The target was a DUF5133 domain-containing protein from Streptomyces, with the sequence: MITPQPQILRALLARYADARIMQFENDTAANRSVLDDIAYTLCVTTGTCGIEEALATADDFLAGQQRAARAPRLSAPDTTPVSPTLAA

The starting binder was a nanobody, numbered sequentially along the chain: EVQLVESGGGLVQAGGSLRLFCAASGFTVSDYLMAWLRQAPGKRREWVADIDSDGTIRYADSVKDRFTISRDNAKNTVSLQMNSLKPEDTAIYFCARGYSSFLPRLARYPFFYAYWGQGTQVTVSS

Computed backbone of the complex, before any changes:
């Protein structure tokens, strides 16, 4: 089982977006091949069977990571989680 | 679970009007970029209009000044008012929610969207 790192997923999604734009604007065998390779990697990385499922899974994971990373607000000390309810 | 259900499609004569509705469940529409896209027979899906979470609205040039996108947060719906319809507007119209991890400037591309409704047919006769 592959456990995705957020940075790896973000890089793959950025590469996917670039390849999709290239294929959309210039539909060639080369551009489609690049897109297919990245889509396959996303499926493997997310443990999914298709590109739409892979993108949704990656998106849900990254959205969750961003909410967790932004839970603290600016008023707290640099080492403190912002909420007094924070635990382990 | 995220669900989008389109309605309001049908047959209308050129010059006429239709209003499409998109009922959303499993999320709050005002938290996301919401869009209408369409697919004409034999053509690729194309972006029509979107409304961002901050209320910013954009339209494709082909529908500007004829179509109006709006959002009803109380009913958790998105609507598309289509006026002065042309035969070229004949298509299946889809409601879609954007991927939160993609940049909003990519909203014109179908790959930007995480979830899609099943579509509603609009047919404009001459």
């Amino acid at each position: 089982m592959i456990t995705p790192q957020p940075q790896i997923l973000r890089a793959l999604l950025a590469r996917y977006a670039d390849a999709r734009i290239m294929q959309f604007e210039n539909d060639t065998a080369a551009n489609r091949s690049v897109l297919d390779d990245i889509a396959y990697t996303l499926c493997v990385t997310t443990g999914t069977c298709g590109i739409e499922e892979a993108l949704a899974t990656a998106d849900d994971f990254l959205a969750g990571q961003q909410r967790a990373a932004r839970a603290p607000r600016l008023s707290a000390p640099d080492t403190t989680p912002v909420s007094p309810t924070l635990a382990a | 679970e995220v669900q989008l259900v389109e309605s309001g499609g049908g047959l209308v004569q050129a010059g006429g009007s239709l209003r499409l509705f998109c009922a959303a469940s499993g999320f709050t529409v005002s938290d996301y970029l919401m869009a209408w896209l369409r697919q004409a027979p034999g053509k690729r899906r194309e972006w029509v209009a979107d409304i961002d979470s901050d209320g910013t609205i954009r339209y494709a040039d082909s529908v500007k000044d004829r179509f109006t996108i709006s959002r009803d947060n109380a009913k958790n719906t998105v609507s598309l008012q289509m006026n002065s319809l042309k035969p070229e507007d004949t298509a299946i119209y889809f409601c879609a929610r954007g991927y939160s991890s993609f940049l909003p400037r990519l909203a014109r591309y179908p790959f930007f969207y995480a979830y899609w409704g099943q579509g509603t047919q609009v047919t404009v006769s001459s």

All structures and binding effects described here are computed estimates that would need confirmation by experiment.

In the computational screen, the first mutant, combining Y99T, S100K and S101H in the binder's CDR3 loop, was predicted to leave binding about unchanged. Thr99 lost the tyrosine's contact with target Leu55, and the hydrogen bonds from the serine side chains to target Asp59 disappeared, although those from the backbone remained. In a shifted pose, Lys100 formed a salt bridge with target Asp60, and His101 lay against target Leu62 and Ala63 and hydrogen-bonded to Gln66. Gains and losses may have cancelled. The starting design remained the reference, the best design so far, on which each mutant was built and judged.

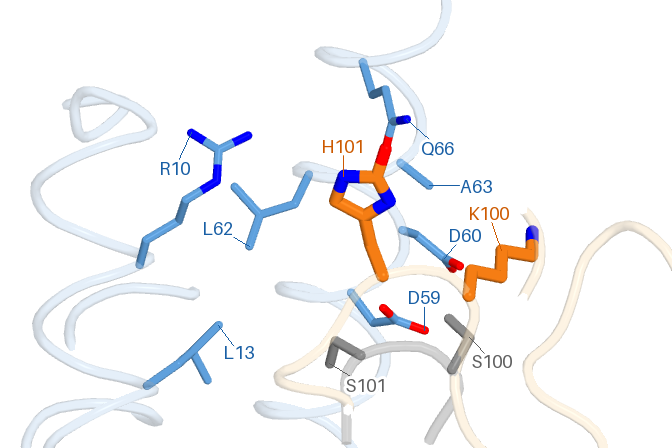
S101H and S100K near target Asp59, Asp60, Leu62, Ala63 and Gln66, with old side chains in gray, new ones in orange and target residues in blue. In every panel, a dashed line is a polar contact in that particular model; only those that persist from model to model count as bonds in the text.

By the model's reckoning, the S101G mutant was about as good a binder as the reference. Glycine gave up the serine's hydrogen bonds to target Asp59, while binder Ser100 gained contact with target Ala63 and binder Phe102 with target Tyr16. Ser101 thus appeared dispensable, but the change was not kept.

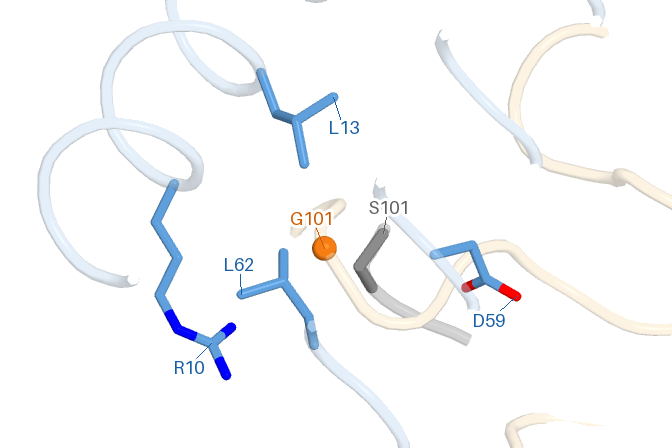
S101G beside target Arg10, Leu13, Asp59 and Leu62.

With F111M, further along CDR3, predicted affinity stayed near that of the reference. The phenylalanine had rested on Ala17, Arg20 and Ile21 of a target helix, and methionine met Arg20, Ile21 and Phe24. The pose shifted, bringing binder Phe102 and Phe112 onto target Ala17. A flexible hydrophobic side chain seemed an adequate substitute here, and the reference stood.

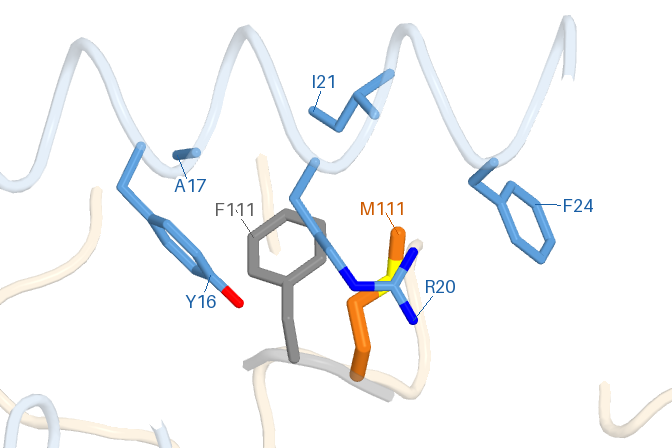
F111M against target Ala17, Arg20, Ile21 and Phe24.

The CDR3 changes L106F, R108N and F111W together seemed to hurt predicted binding and were discarded. In the reference, binder Leu106 only grazed target Ala17 and Ile21, and binder Arg108 had no stable partner. The mutant could not be placed reliably on the target. Tryptophan may have been too bulky for the site of Phe111, but its effect could not be separated from the others.

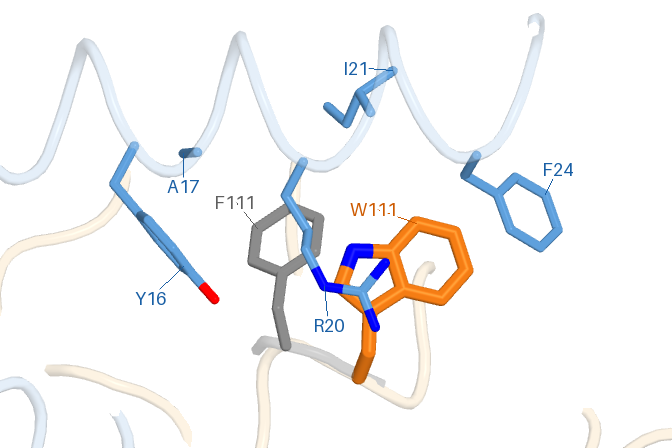
F111W with target Tyr16, Ala17, Arg20, Ile21 and Phe24.

In the modelled complex, Y109I was an affinity-reducing change. This CDR3 tyrosine had lain against target Ile21 and Phe24 while hydrogen-bonding to Glu25, and no dependable arrangement emerged for the mutant. Isoleucine has neither the ring nor the hydroxyl, which suggested that hydrophobicity alone was insufficient. Tyr109 was retained.

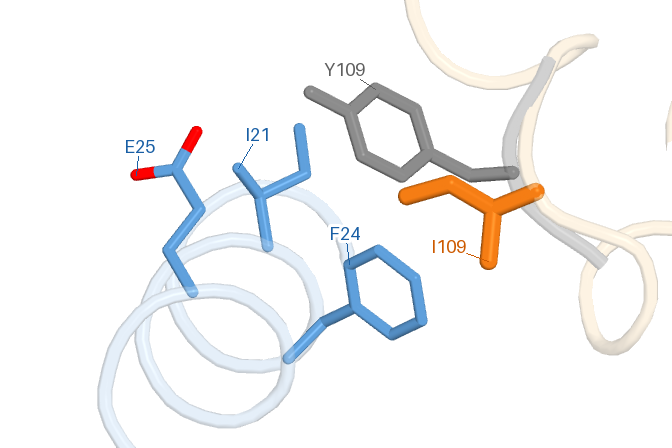
Y109I beside target Ile21, Phe24 and Glu25.

Under the combination S101G, R105Y and Y109F, interaction with the target was expected to be disfavoured. The mutant's placement was uncertain, and it was set aside. Because S101G alone had been tolerated, suspicion fell on the other changes. Phe109 lacked the hydroxyl for bonding to target Glu25, a plausible cost, although replacing binder Arg105, which had no persistent contact, could also have mattered.

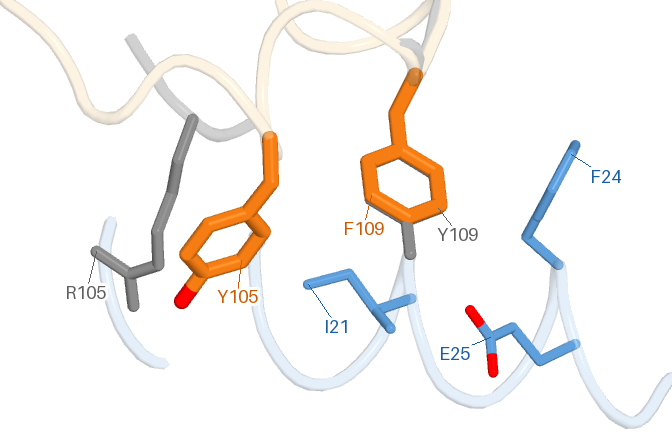
R105Y and Y109F, overlaid on the reference pose, with target Ile21, Phe24 and Glu25.

In the screen, I57T in CDR2 with S100L and L103P in CDR3 was predicted to leave binding much as it was. Positions 57 and 103 made no lasting target contact before or after. Leu100 kept the backbone hydrogen bond to target Asp59 and traded the serine's side-chain bond for contact with target Leu62 and Ala63. Added nonpolar contact, here and at binder positions 101 and 102, may have offset the lost bond. None of the changes was carried forward.

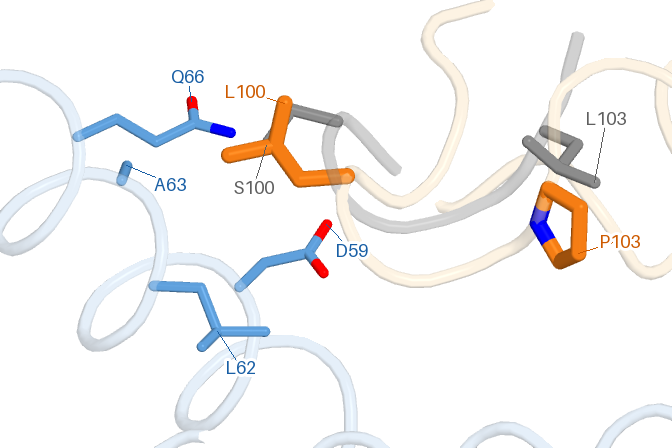
S100L and L103P with target Asp59, Leu62, Ala63 and Gln66.

The mutant carrying F102E, Y109R and Y115K in CDR3 was, by the model's reckoning, a weaker binder than the reference. Binder Phe102 had rested on target Leu13 and binder Tyr109 on target Ile21 and Phe24, while binder Tyr115 only brushed target Ala56 and Asp60. Charged groups probably suited the nonpolar sites poorly, but no reliable pose emerged and no single change could be blamed. All three were dropped.

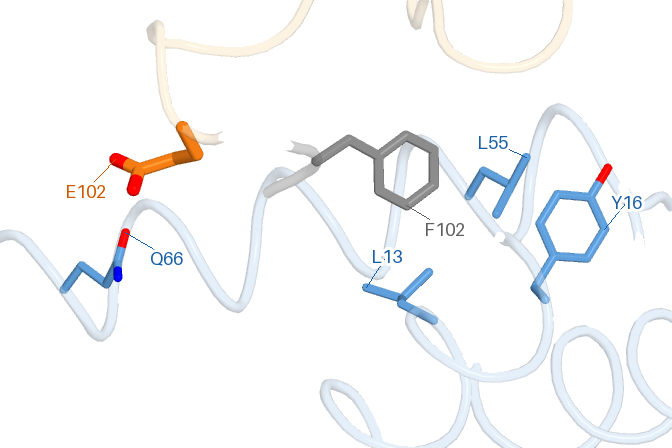
F102E, overlaid on the reference pose, with target Leu13, Tyr16, Leu55 and Gln66.

With Y99F and S101F, predicted affinity improved over the reference. Phe99 touched target Leu55 and Asp59 just as tyrosine had. Phe101 exchanged the serine's hydrogen bonds for a seat among target Leu13, Ala58, Asp59, Leu62 and Leu74, and its backbone bonded to that of Leu74, in a target loop. As the pose shifted, binder Asp52 paired with target Arg73, and binder Phe102 reached target Ala17 and Leu74. Burial of the new ring in a largely hydrophobic site was the likeliest explanation, though neither change was tested alone. This mutant became the reference.

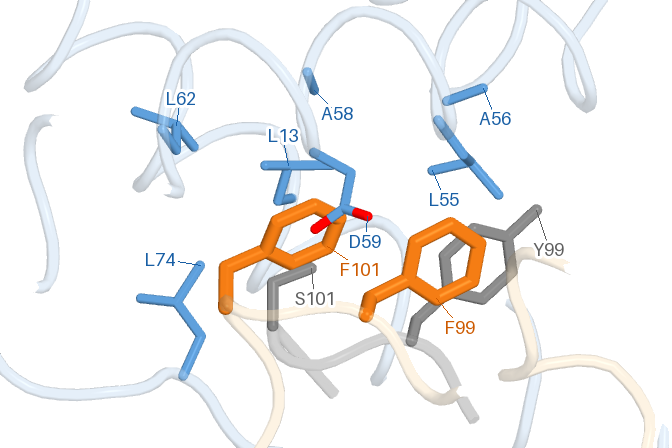
S101F and Y99F with target Leu13, Leu55, Ala58, Asp59, Leu62 and Leu74.

The CDR3 pair P104E and R105K seemed to hurt predicted binding. Binder Arg105 had by now formed a salt bridge with target Asp78, whereas lysine merely skimmed target Ser75 and Ala76. Glu104 lost the proline's faint contact with target Arg73. Either the broken bridge or the loss of proline's rigidity could have been responsible, and neither change was kept.

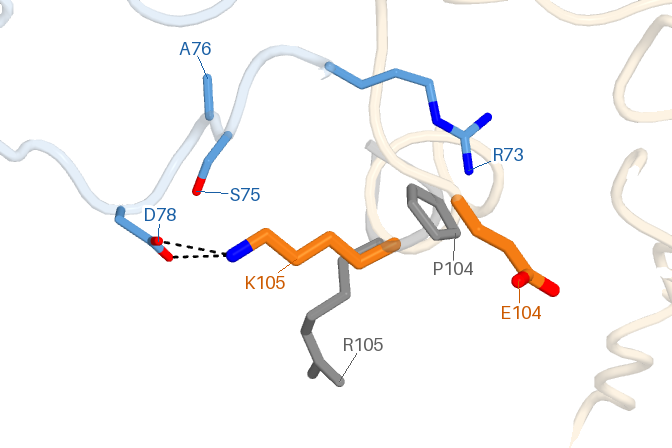
R105K and P104E near target Arg73, Ser75, Ala76 and Asp78.

In the modelled complex, L103G was an affinity-enhancing change. Leucine had lain along Arg73, Leu74 and Ser75 of the target loop. Glycine kept only the backbone hydrogen bond to target Leu74, while binder Leu106 gained contact with target Ala76. The contacts did not readily explain the gain, although glycine may have relieved strain in CDR3. This mutant became the reference.

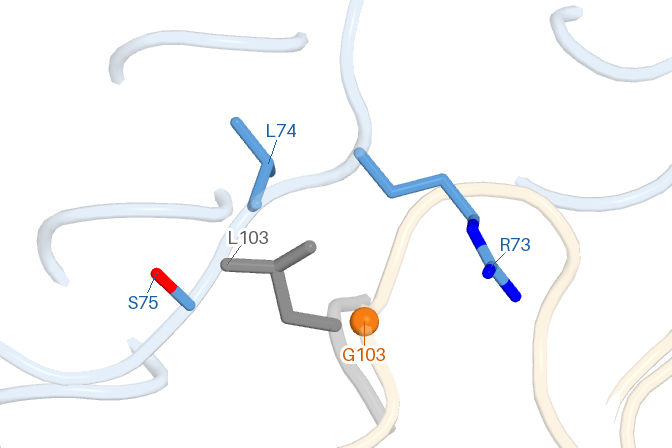
L103G beside target Arg73, Leu74 and Ser75.

Under F101L, interaction with the target was expected to be strongly disfavoured. Leucine still touched target Leu62 and made backbone bonds to Asp59 and Leu74, but no longer reached Leu13 or Ala58. Binder Ser100 also parted from target Ala63. The smaller, branched side chain apparently filled the site less well than the ring, and Phe101 was retained.

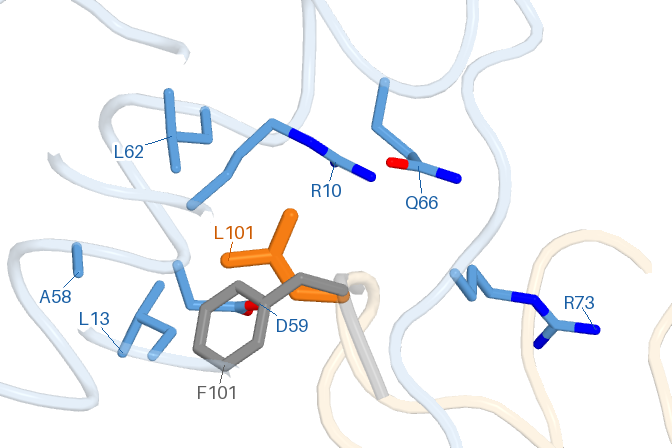
F101L among target Leu13, Ala58, Asp59 and Leu62.

In the screen, F101G was predicted to weaken binding greatly. Glycine left only a glancing contact with target Asp59, and the pose shifted, breaking the pairing of binder Asp52 with target Arg73. New salt bridges, from binder Asp31 to target Arg67 and binder Arg105 to target Asp18, evidently did not compensate. Glycine had been a harmless replacement for serine here, so the cost probably lay in losing the ring. The reference stood.

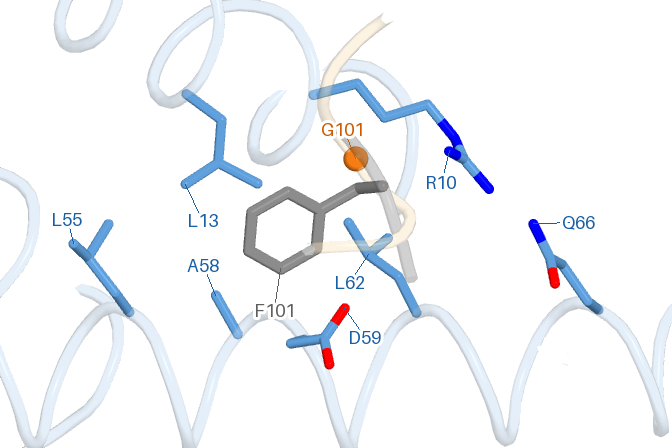
F101G with target Leu13, Leu55, Ala58, Asp59 and Leu62.

By the model's reckoning, the mutant combining R97F, S100W and G103Y in CDR3 was a much weaker binder than the reference, and its position on the target was unresolved. Phenylalanine could not reproduce the salt bridge from binder Arg97 to target Asp59, tryptophan removed the Ser100 hydroxyl that bonded to the same residue, and tyrosine returned bulk beside target Leu74. Any of these may have contributed, and all were discarded.

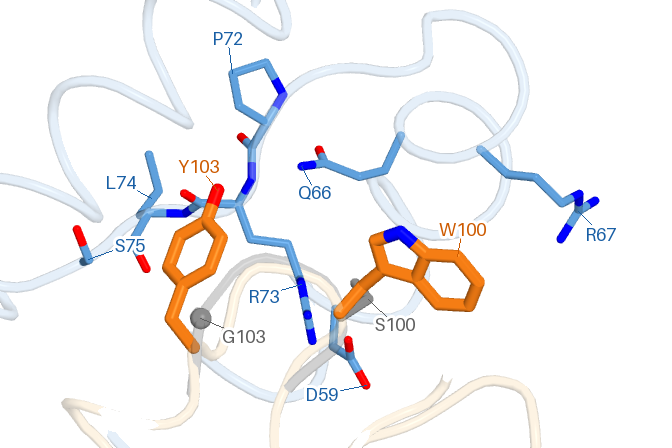
S100W and G103Y, overlaid on the reference pose, with target Asp59, Gln66, Arg73 and Leu74.

With Y109N, predicted affinity fell below that of the reference. Asparagine scarcely reached target Ile21 and Phe24 and made no bond to Glu25, and binder Phe112 lost contact with target Tyr16. A polar group seemed insufficient without the reach and surface of the ring, so Tyr109 stayed.

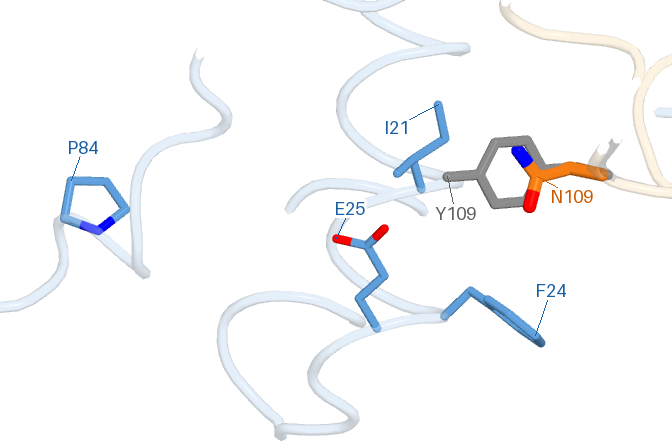
Y109N beside target Ile21, Phe24, Glu25 and Pro84.

The CDR3 changes G98L, F99Y and S100G together seemed to help predicted binding. Leu98 had no lasting target contact, and the restored Tyr99 met target Leu55 and Asp59 as phenylalanine had. Gly100 kept its backbone bond to target Asp59 but gave up the side-chain bond and the contact with target Ala63. The contacts did not account for the improvement, which may have come from the loop's conformation. All three changes entered the reference.

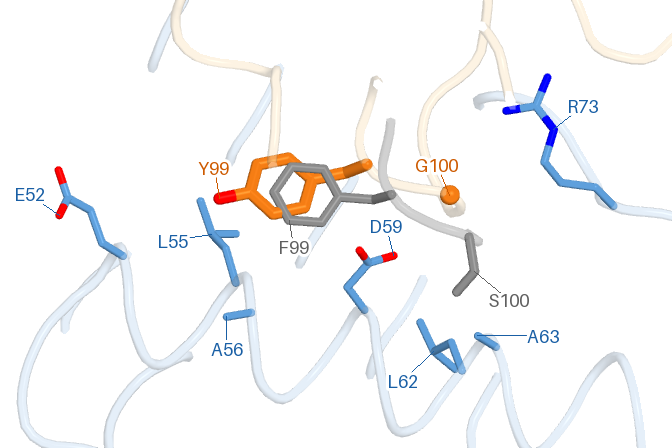
S100G and F99Y with target Leu55, Asp59, Leu62 and Ala63.

In the modelled complex, D52N with F101L reduced affinity sharply. The neutral Asn52, in CDR2, lost the salt bridge to target Arg73. In a shifted pose, Leu101 touched target Leu13, Ala58 and Asp59 but not Leu62, and binder Phe102 left target Ala17. Since F101L had already proved costly alone, the share due to D52N was unclear. Neither change was kept.

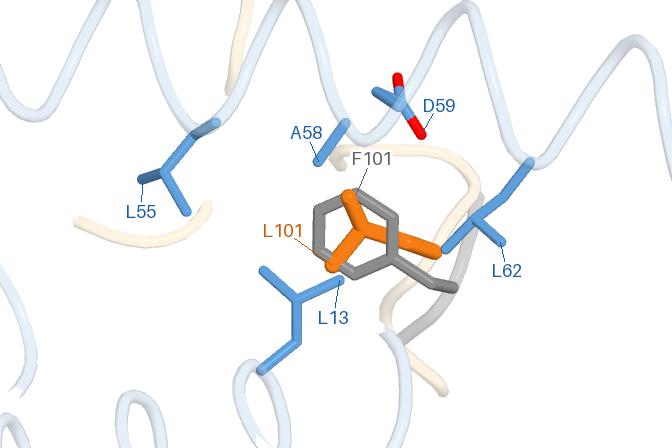
F101L with target Leu13, Leu55, Ala58, Asp59 and Leu62.

Under F112D, interaction with the target was expected to be heavily disfavoured. This CDR3 phenylalanine had covered target Ala17, Arg20 and Ile21, and the mutant yielded no trustworthy pose. Although aspartate can pair with arginine, this patch appeared to need nonpolar surface more than an opposite charge. Phe112 was retained.

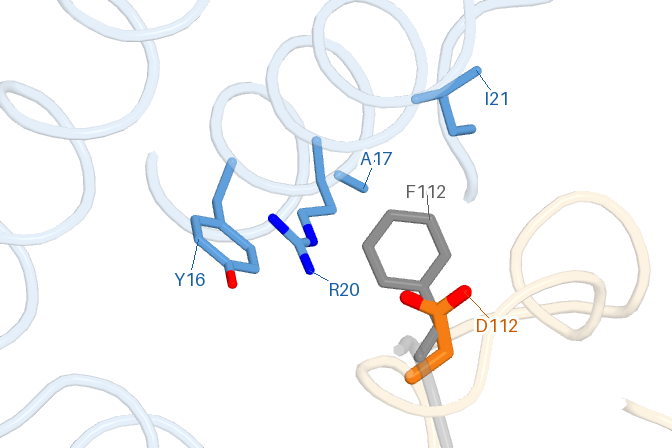
F112D beside target Tyr16, Ala17, Arg20 and Ile21.

In the screen, F101L alone, now made in the reference carrying Gly100, was again predicted to weaken binding greatly. Leucine met target Leu13, Asp59 and Leu62 and gained backbone bonds to Asp59 and Leu74, but lost Ala58. The missing contacts differed among the leucine mutants, which suggested that leucine could not span the whole site as phenylalanine did. The change was discarded.

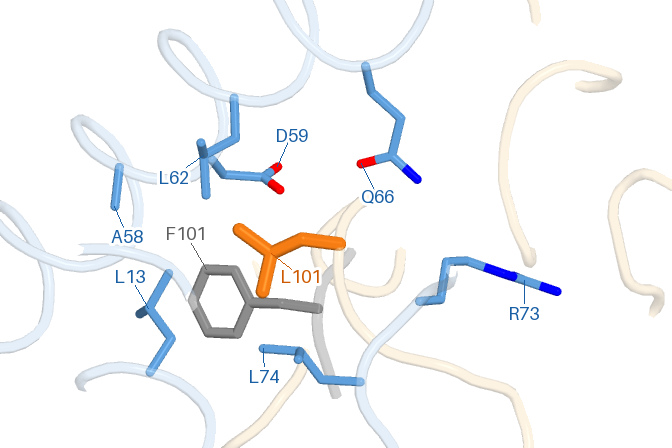
F101L among target Leu13, Ala58, Asp59, Leu62 and Leu74.

The best design overall carried G98L, S100G, S101F and L103G, and was predicted to bind far better than the starting nanobody, with a confidently modelled interface. Its sequence was: EVQLVESGGGLVQAGGSLRLFCAASGFTVSDYLMAWLRQAPGKRREWVADIDSDGTIRYADSVKDRFTISRDNAKNTVSLQMNSLKPEDTAIYFCARLYGFFGPRLARYPFFYAYWGQGTQVTVSS

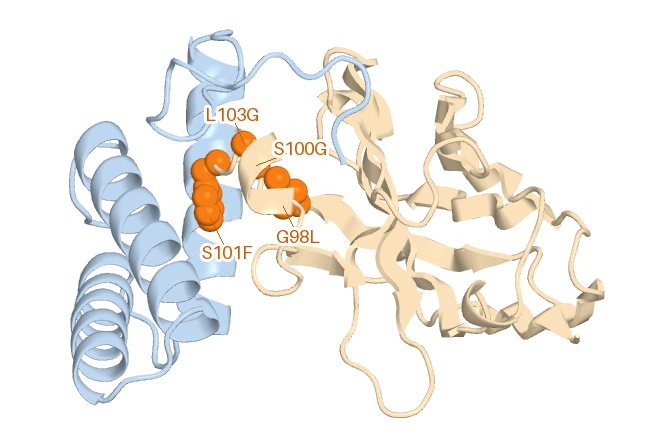
The final complex, with the target in pale blue, the binder in pale orange and the side chains that differ from the start as orange spheres.

The predictions favoured a binder that laid aromatic CDR3 side chains across the target's helices. The clearest preference was for phenylalanine at position 101, among target Leu13, Ala58, Asp59 and Leu62. Binder Tyr109 offered a ring to target Ile21 and Phe24 and a hydroxyl to Glu25. Binder Phe102, Phe111 and Phe112 covered the patch around target Ala17, Arg20 and Ile21, with methionine tolerated at 111. Around this core, target Asp59 received a salt bridge from binder Arg97, packing from Tyr99 and a backbone bond from Gly100, while target Arg73 paired with binder Asp52, though the worth of these contacts was never isolated. Glycine was favoured over leucine at 103 and belonged to a favourable combination at 100. The predictions argued against smaller side chains at 101, replacing the tyrosine at 109, and placing charge on the nonpolar patch, as at 112. Less certainly, they also argued against removing the binder's salt bridges or introducing very bulky residues at 100, 103 and 111.